# Tuning a minibinder against a CAT RNA binding domain-containing protein

The starting design is a helical minibinder of 94 residues, modelled against a largely helical surface of a CAT RNA binding domain-containing protein from Eisenbergiella.

Target sequence: MQIYKILNNNVAVVLDKNGREKVVMGRGICFKKKVGELIPDEIIDKTFFLSGSEANSKFQALVQDIPMEHIAIGEEIISRAREQLGKKLSDMLYISLIDHVHTSIVFL

Starting binder: SEEEELEEKLEEYFKKAGVEVKKKDVKKMARELRKLRKDPEARKKFLAFLREALELLVEGKELKEGNASEAIEEARKEFPVVARYFLRPLEKLQ

Structure prediction before any mutation:
Amino acid sequence: MQIYKILNNNVAVVLDKNGREKVVMGRGICFKKKVGELIPDEIIDKTFFLSGSEANSKFQALVQDIPMEHIAIGEEIISRAREQLGKKLSDMLYISLIDHVHTSIVFL
Amino acid sequence: SEEEELEEKLEEYFKKAGVEVKKKDVKKMARELRKLRKDPEARKKFLAFLREALELLVEGKELKEGNASEAIEEARKEFPVVARYFLRPLEKLQ
Repeated sequence: MQIYKILNNNVAVVLDKNGREKVVMGRGICFKKKVGELIPDEIIDKTFFLSGSEANSKFQALVQDIPMEHIAIGEEIISRAREQLGKKLSDMLYISLIDHVHTSIVFL
Repeated sequence: SEEEELEEKLEEYFKKAGVEVKKKDVKKMARELRKLRKDPEARKKFLAFLREALELLVEGKELKEGNASEAIEEARKEFPVVARYFLRPLEKLQ
């Protein structure tokens, strides 16, 4: 996948073949990388796609500023619940849950 | 003071979500959170509460007494104001 925007050392926005923005995350995947370069799939831990333009922008802003570890905790909770439900969460609930997990850890 | 810092953060947290919580309850919440910071066993109970309560919210279930896990019931005894109000910003989005 080709880098469209670098959010931090661990998180980038990439474009797929349809021009859709996806967020990719992995430890150090953006180290010494530049816009236009490729990220090998094998170093990507998570790929995120939010179809609404507002939700996508909010998610990018959120993941730029919070530790990757807090995102991973939120994803673990969502993954367990999603497995039990068999349903997709709304984009806004997804974003708010990750933000809330981060906020909760900061209170500790 | 640490409690005043926590009160300010809590007020900002609820204000951003458009959730009204009385100032007296924010103060009580701050005291509960301060105790959590100092007691590793209390932190374990809070984290168990957070995980179980968030899982219920993702599943679309309400935090009622009949549906509460042991972790949620224990938090209601140990951190009653936190257990009552802390997740309201997420509940509002459902």

The binder's third helix runs from target Leu108 past Ile77 to Leu85. Its first two helices gather around target Phe107, and its fifth covers target His100 and Leu97.

All structures and binding changes here are a computer model's predictions, not measurements. Each mutant is compared with the parent sequence, meaning the best design so far. Substitutions always refer to the binder.

## 1. Positions 43, 58 and 59

Problem: Binder Arg43 rests on target Leu108, Val58 on target Ala81, Leu89 and Leu97, and Glu59 on target Leu85. What do p.Arg43Trp, p.Val58Ile and p.Glu59Trp do together?

Solution: They give a predicted loss, and the parent stays. The model cannot place this mutant reliably. Two bulky tryptophans may crowd the interface, but no single substitution can be blamed.

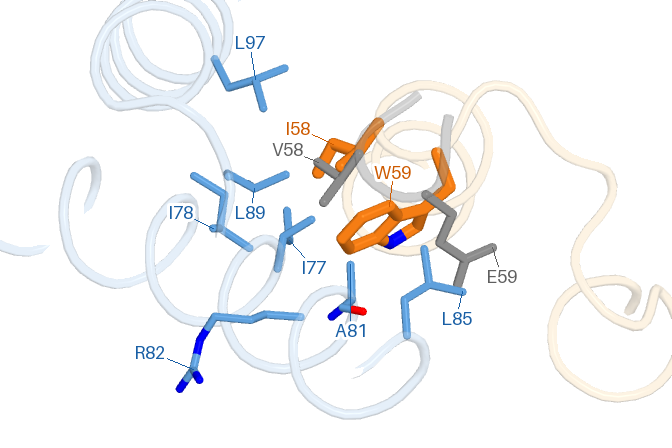
p.Val58Ile and p.Glu59Trp near target Ala81, Leu85, Leu89 and Leu97, with old side chains gray, new ones orange and target residues blue. Each close-up shows one of several predicted models, with close polar atoms joined by dashes; the text follows the consensus of the predictions, so the two can differ.

## 2. Positions 47, 51 and 58

Problem: Binder Leu47 touches target Leu108, Arg51 lies near the like-charged target Arg80, and Val58 meets target Ala81, Leu89 and Leu97. How do p.Leu47Ile, p.Arg51Lys and p.Val58Ile fare?

Solution: Predicted binding is essentially unchanged, so the parent remains. Binder Ile58 adds target Leu85, but Ile47 makes no lasting contact and Lys51 still sits near target Arg80. The added and lost packing may cancel.

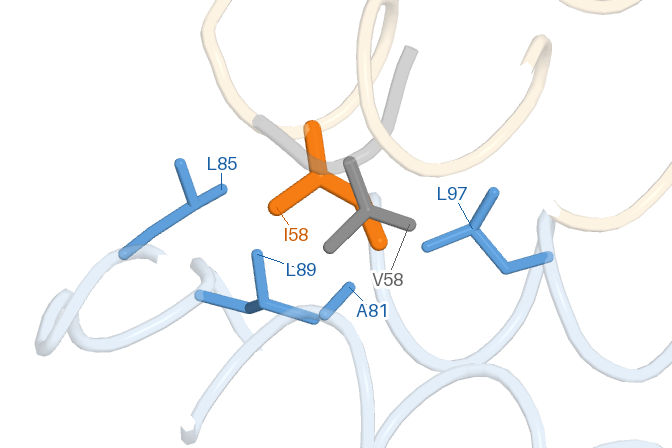
p.Val58Ile among target Ala81, Leu85, Leu89 and Leu97.

## 3. Positions 10, 20 and 54

Problem: Binder Leu10 leans on target Phe107 and Leu54 on target Ile77, while Glu20 has no stable contact. What follows from p.Leu10Val, p.Glu20Lys and p.Leu54Ser?

Solution: A loss is predicted, and the mutant is dropped. Its placement is uncertain, but shortening two leucines plausibly removes hydrophobic contact.

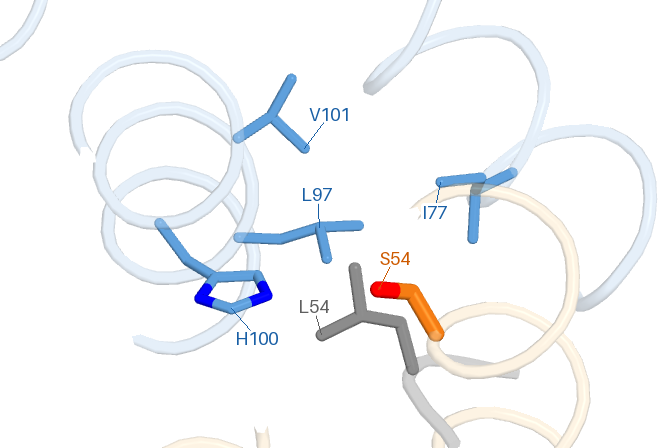
p.Leu54Ser beside target Ile77, Leu97, His100 and Val101.

## 4. Positions 51, 55 and 58

Problem: Binder Arg51 lies near target Arg80, Glu55 forms a salt bridge with that arginine, and Val58 contacts target Ala81, Leu89 and Leu97. What about p.Arg51Lys, p.Glu55Leu and p.Val58Ile?

Solution: This mutant shows a predicted gain and becomes the parent sequence. Binder Lys51 pairs with target Glu76 and touches Ile77, while binder Leu55 lies against target Arg80 and Ala81. Binder Ile58 adds target Leu85 and a backbone hydrogen bond with target Lys87, though binder Leu47 leaves target Leu108.

Leucine may suit the small alanine and the arginine's nonpolar stem. Comparison with mutant 2 points toward p.Glu55Leu, but the two also differ at position 47.

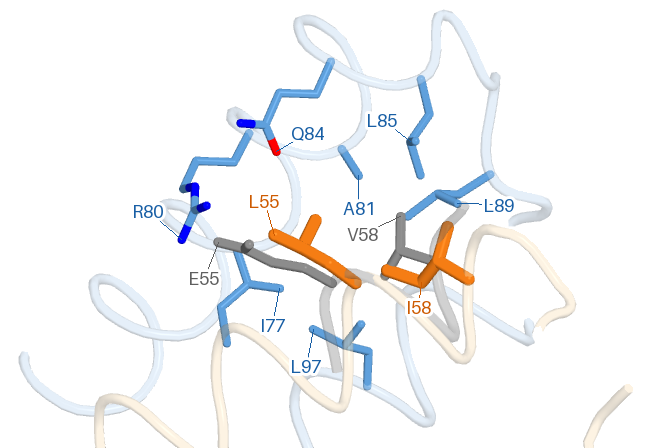
p.Val58Ile and p.Glu55Leu near target Arg80, Ala81, Leu85 and Leu97.

## 5. Position 16

Problem: Binder Lys16, in the first helix, has no lasting contact with the target. Does p.Lys16Arg matter?

Solution: The model predicts a loss and finds no dependable binding position, so the lysine stays. The charge is preserved, and the contacts offer no explanation.

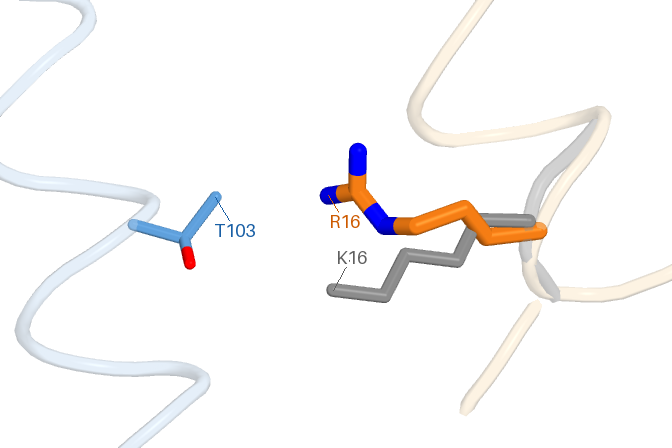
p.Lys16Arg near target Thr103, with the mutant overlaid on the parent's pose.

## 6. Positions 13, 52 and 54

Problem: Binder Tyr13 hydrogen-bonds to target His100 and lies against it, Thr103 and Phe107. Binder Glu52 pairs with target Arg80, and Leu54 touches target Ile77. What comes of p.Tyr13Glu, p.Glu52Asn and p.Leu54Gln?

Solution: The predicted loss is large, and none is kept. No reliable complex emerges, perhaps because an aromatic ring, a salt bridge and a hydrophobic contact are surrendered at once.

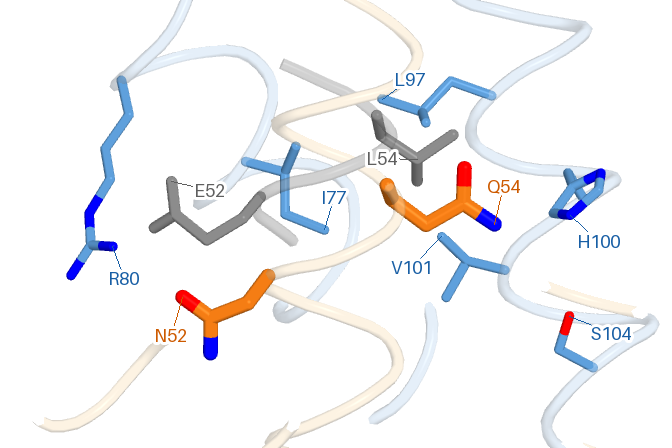
p.Leu54Gln and p.Glu52Asn near target Ile77, Arg80 and His100.

## 7. Positions 6, 10 and 59

Problem: Binder Leu6 grazes target Phe107 and Leu10 rests on it. Binder Glu59 touches target Leu85 and has a backbone hydrogen bond with target Lys87. How do p.Leu6Phe, p.Leu10Phe and p.Glu59Phe compare?

Solution: The parent is retained after a predicted loss. Binder Phe6 and Phe10 meet target Phe107 much as before, and Phe59 covers target Gln84 and Leu85. Binder Leu54 picks up target Leu97, but Ile58 loses it, and binder Lys9 and Leu87 leave target Phe107 and His100, respectively. The rings may shift neighbouring side chains without improving the fit.

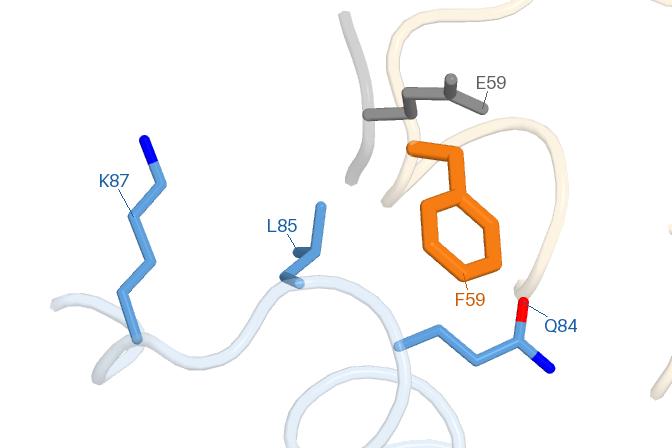
p.Glu59Phe beside target Gln84, Leu85 and Lys87.

## 8. Position 52

Problem: Binder Glu52 forms a salt bridge with target Arg80. What is the effect of p.Glu52Val?

Solution: It brings a predicted loss, so glutamate stays. Binder Val52 makes no consistent contact, and Ile58 loses its backbone hydrogen bond with target Lys87. The charge pair probably matters, and valine's weak preference for helices may add to the cost.

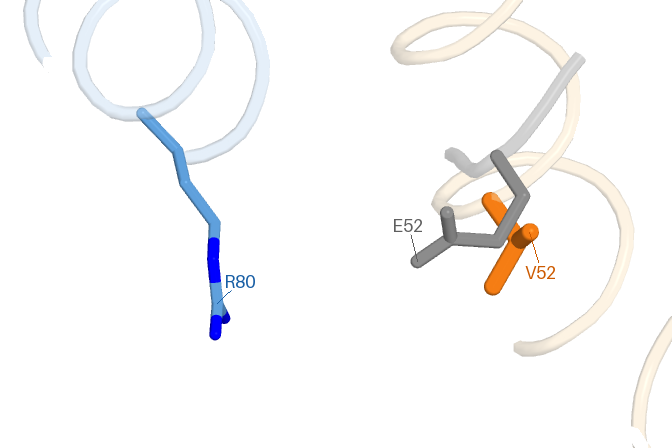
p.Glu52Val beside target Arg80.

## 9. Position 54

Problem: Binder Leu54 sits against target Ile77. What does p.Leu54Gln do alone?

Solution: A predicted loss leaves the parent in place, and the mutant's orientation is uncertain. A polar amide probably suits this hydrophobic patch poorly, which fits mutants 3 and 6. The steeper loss in mutant 6 suggests that its other substitutions also cost something.

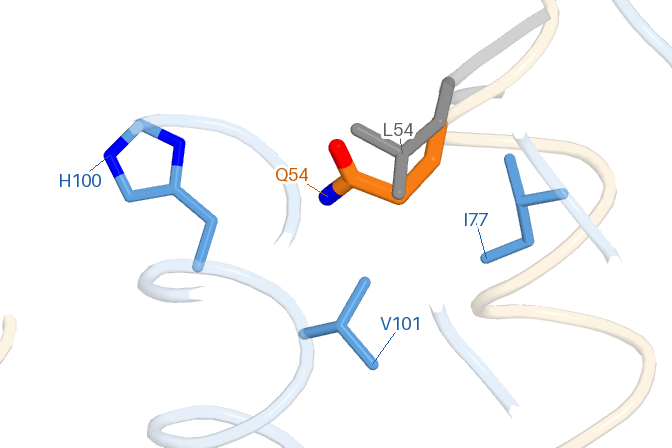
p.Leu54Gln near target Ile77, His100 and Val101.

## 10. Positions 6, 46 and 52

Problem: Binder Leu6 brushes target Phe107, Phe46 lies on target Ser104 and Leu108, and Glu52 pairs with target Arg80. What happens with p.Leu6Gln, p.Phe46His and p.Glu52Tyr?

Solution: The mutant is discarded with a large predicted loss. The model settles on no clear arrangement. Removing the charge pair echoes mutant 8, and a more polar ring may be a poorer partner for target Leu108.

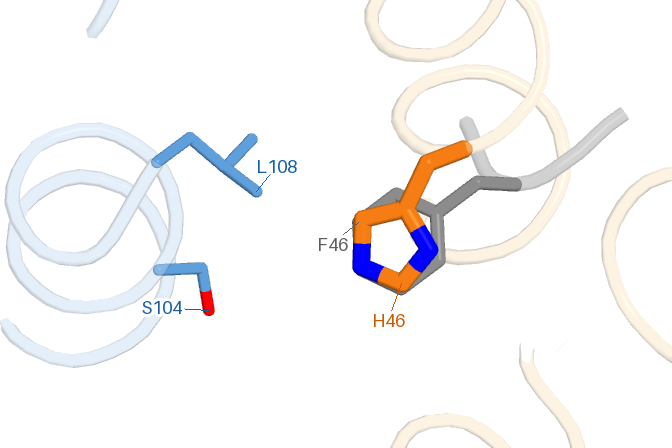
p.Phe46His beside target Ser104 and Leu108.

## 11. Positions 46, 47 and 93

Problem: Binder Phe46 contacts target Ser104 and Leu108, Leu47 has no regular partner, and binder Leu93 skims target Ser96. How do p.Phe46Trp, p.Leu47Val and p.Leu93Phe perform?

Solution: They amount to a predicted loss, and the parent stands. Binder Phe93 reaches the target's Leu93 and Ser96, while Val47 finds no partner. Binder Trp46 keeps target Leu108, but both it and Leu50 lose target Ser104. The larger ring may push this part of the helix away.

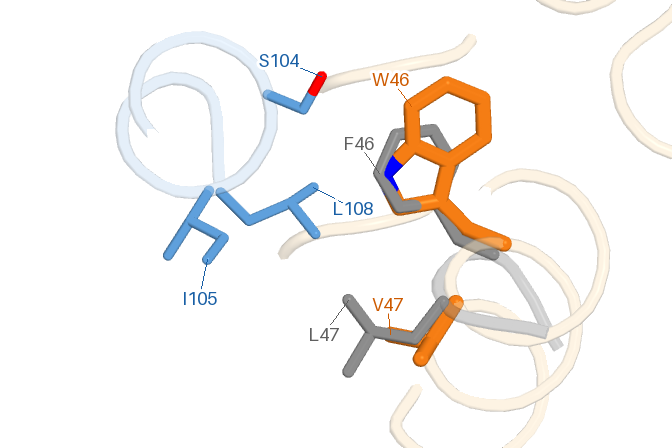
p.Phe46Trp and p.Leu47Val near target Ser104, Ile105 and Leu108.

## 12. Position 47

Problem: Binder Leu47 makes no persistent target contact. What does p.Leu47Val do by itself?

Solution: The result is a predicted gain, and this becomes the parent sequence. Binder Val47 only grazes target Ile73, but Lys51 now rests on that residue and Leu54 adds target Leu97 and His100. Binder Lys9, Tyr13 and Ile58 give up packing against target Phe107, Thr103 and Ala81, respectively.

A smaller side chain may let the third helix settle more snugly. The loss in mutant 11 therefore probably involves its other substitutions.

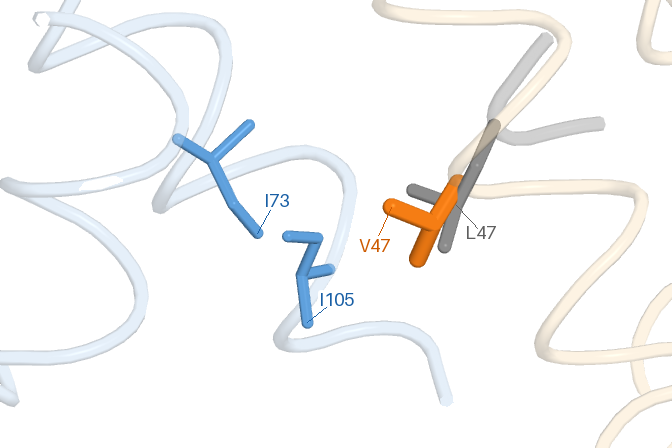
p.Leu47Val near target Ile73 and Ile105.

## 13. Positions 54, 55 and 64

Problem: Binder Leu54 meets target Ile77, Leu97 and His100, and Leu55 meets target Arg80 and Ala81. Binder Lys64, in a loop, has no stable contact. What results from p.Leu54Ser, p.Leu55Glu and p.Lys64Glu?

Solution: A large predicted loss rules this mutant out. It cannot be positioned with confidence. Making two adjacent leucines polar likely strips the helix of much of its hydrophobic face.

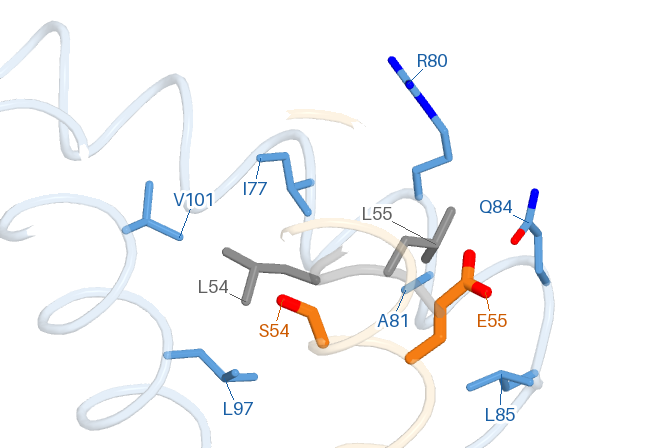
p.Leu54Ser and p.Leu55Glu near target Ile77, Arg80, Ala81 and Leu97.

## 14. Positions 46, 55 and 60

Problem: Binder Phe46 touches target Ser104 and Leu108, Leu55 touches target Arg80 and Ala81, and loop residue Gly60 has no lasting partner. What about p.Phe46Tyr, p.Leu55Asp and p.Gly60Asp?

Solution: The parent remains, as the predicted loss is large and the mutant's placement unresolved. An added hydroxyl, a short acid in place of leucine and a less flexible loop could each contribute.

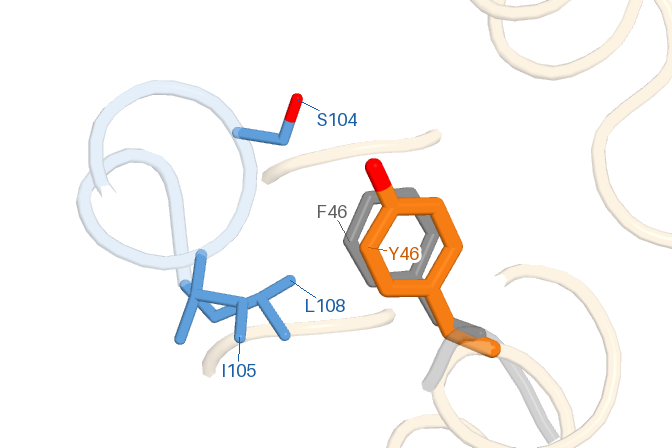
p.Phe46Tyr near target Ser104, Ile105 and Leu108, with the mutant overlaid on the parent's pose.

## 15. Positions 10, 50 and 94

Problem: Binder Leu10 rests on target Phe107 and Leu50 on target Ser104, while Gln94 brushes target Leu93. How do p.Leu10Phe, p.Leu50Ile and p.Gln94Phe fare?

Solution: They produce a large predicted loss and are not kept. All three new side chains lie against their old partners. Binder Lys9 and Tyr13 gain packing, but Leu36 leaves target Leu108 and Lys51 no longer nestles against target Ile73 and Glu76. These shifts do not readily explain so large a loss.

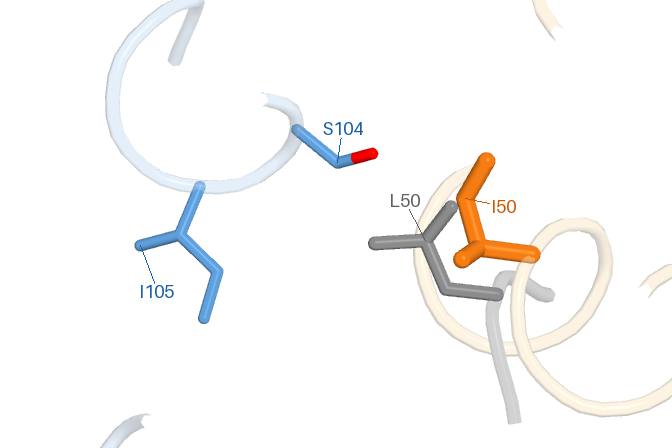
p.Leu50Ile beside target Ser104 and Ile105.

## 16. Positions 50, 52 and 59

Problem: Binder Leu50 contacts target Ser104, Glu52 pairs with target Arg80, and Glu59 touches target Leu85. What follows from p.Leu50Thr, p.Glu52Gln and p.Glu59Arg?

Solution: Another large loss is predicted, leaving the parent unchanged. The model offers no trustworthy complex. Neutral glutamine cannot form the salt bridge, and threonine offers less nonpolar surface, though neither effect is isolated.

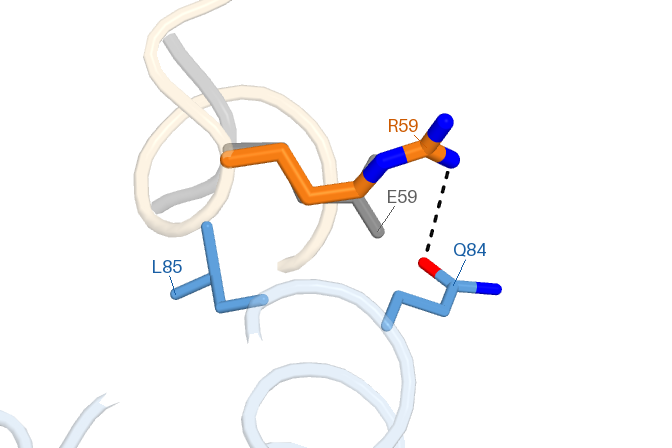
p.Glu59Arg near target Gln84 and Leu85.

## 17. Positions 59, 63 and 73

Problem: Binder Glu59 touches target Leu85, while binder Leu63, in a loop, and Glu73, in the fourth helix, have no regular contacts. What do p.Glu59Ile, p.Leu63Lys and p.Glu73Lys do?

Solution: A predicted gain makes this the parent sequence. Binder Ile59 spans target Ala81 and Leu85, and neither new lysine holds a contact. Binder Leu90 gains target Leu97, while Lys51 and Ile58 lose target Ile77 and Leu89, respectively.

A compact hydrophobic side chain may fit position 59 better than the tryptophan, phenylalanine or arginine tried earlier. The lysines could also contribute indirectly.

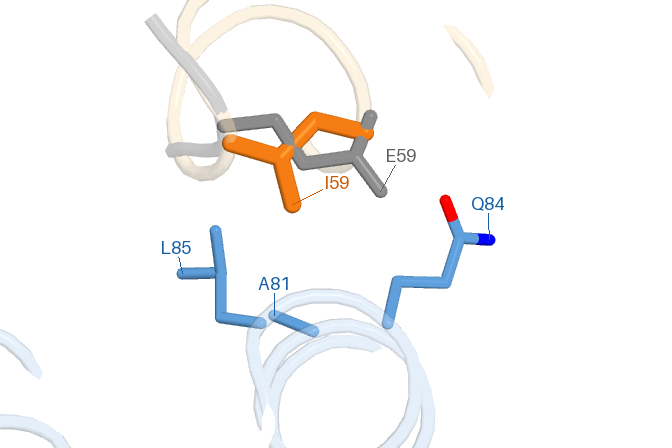
p.Glu59Ile beside target Ala81, Gln84 and Leu85.

## What the predictions favor

Mutant 17 is the best design overall, with a large predicted gain over the start and a confidently modelled interface. It carries p.Leu47Val, p.Arg51Lys, p.Glu55Leu, p.Val58Ile, p.Glu59Ile, p.Leu63Lys and p.Glu73Lys.

Final binder: SEEEELEEKLEEYFKKAGVEVKKKDVKKMARELRKLRKDPEARKKFVAFLKEALLLLIIGKEKKEGNASEAIKEARKEFPVVARYFLRPLEKLQ

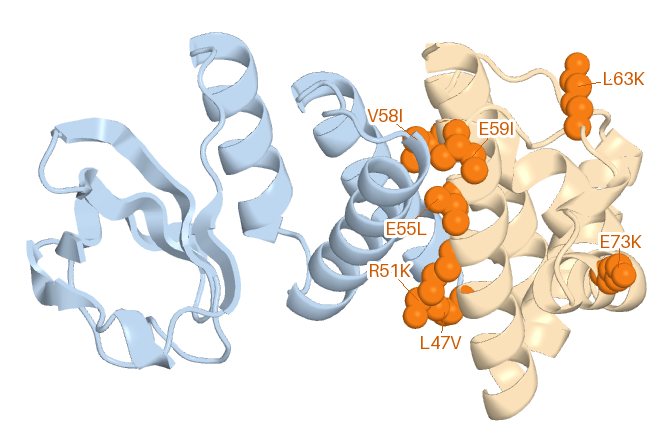
The final complex, with the target pale blue, the binder pale orange and side chains that differ from the start as orange spheres.

The predictions favor an aliphatic face on the binder's third helix. Binder Leu54 covers target Ile77, Leu97 and His100, while binder Leu55, Ile58 and Ile59 surround target Ala81. A small valine at binder position 47 appears to help this face settle. Alongside it, binder Lys51 and Glu52 supply opposite charges for target Glu76 and Arg80.

Around target Ser104, Phe107 and Leu108, the favored design keeps its original side chains, including binder Leu10, Phe46, Leu50 and Phe86. Binder Tyr13 hydrogen-bonds to target His100 and Thr103, and binder Arg37 to the backbone of target Phe107.

The clearest changes to avoid, each tested alone, are glutamine at binder position 54, valine in place of Glu52 and, for unclear reasons, arginine at 16. Combined substitutions also argue, less firmly, against replacing binder Phe46 or Leu50, returning to an acid at 55, or placing aromatic rings at 10 and 59.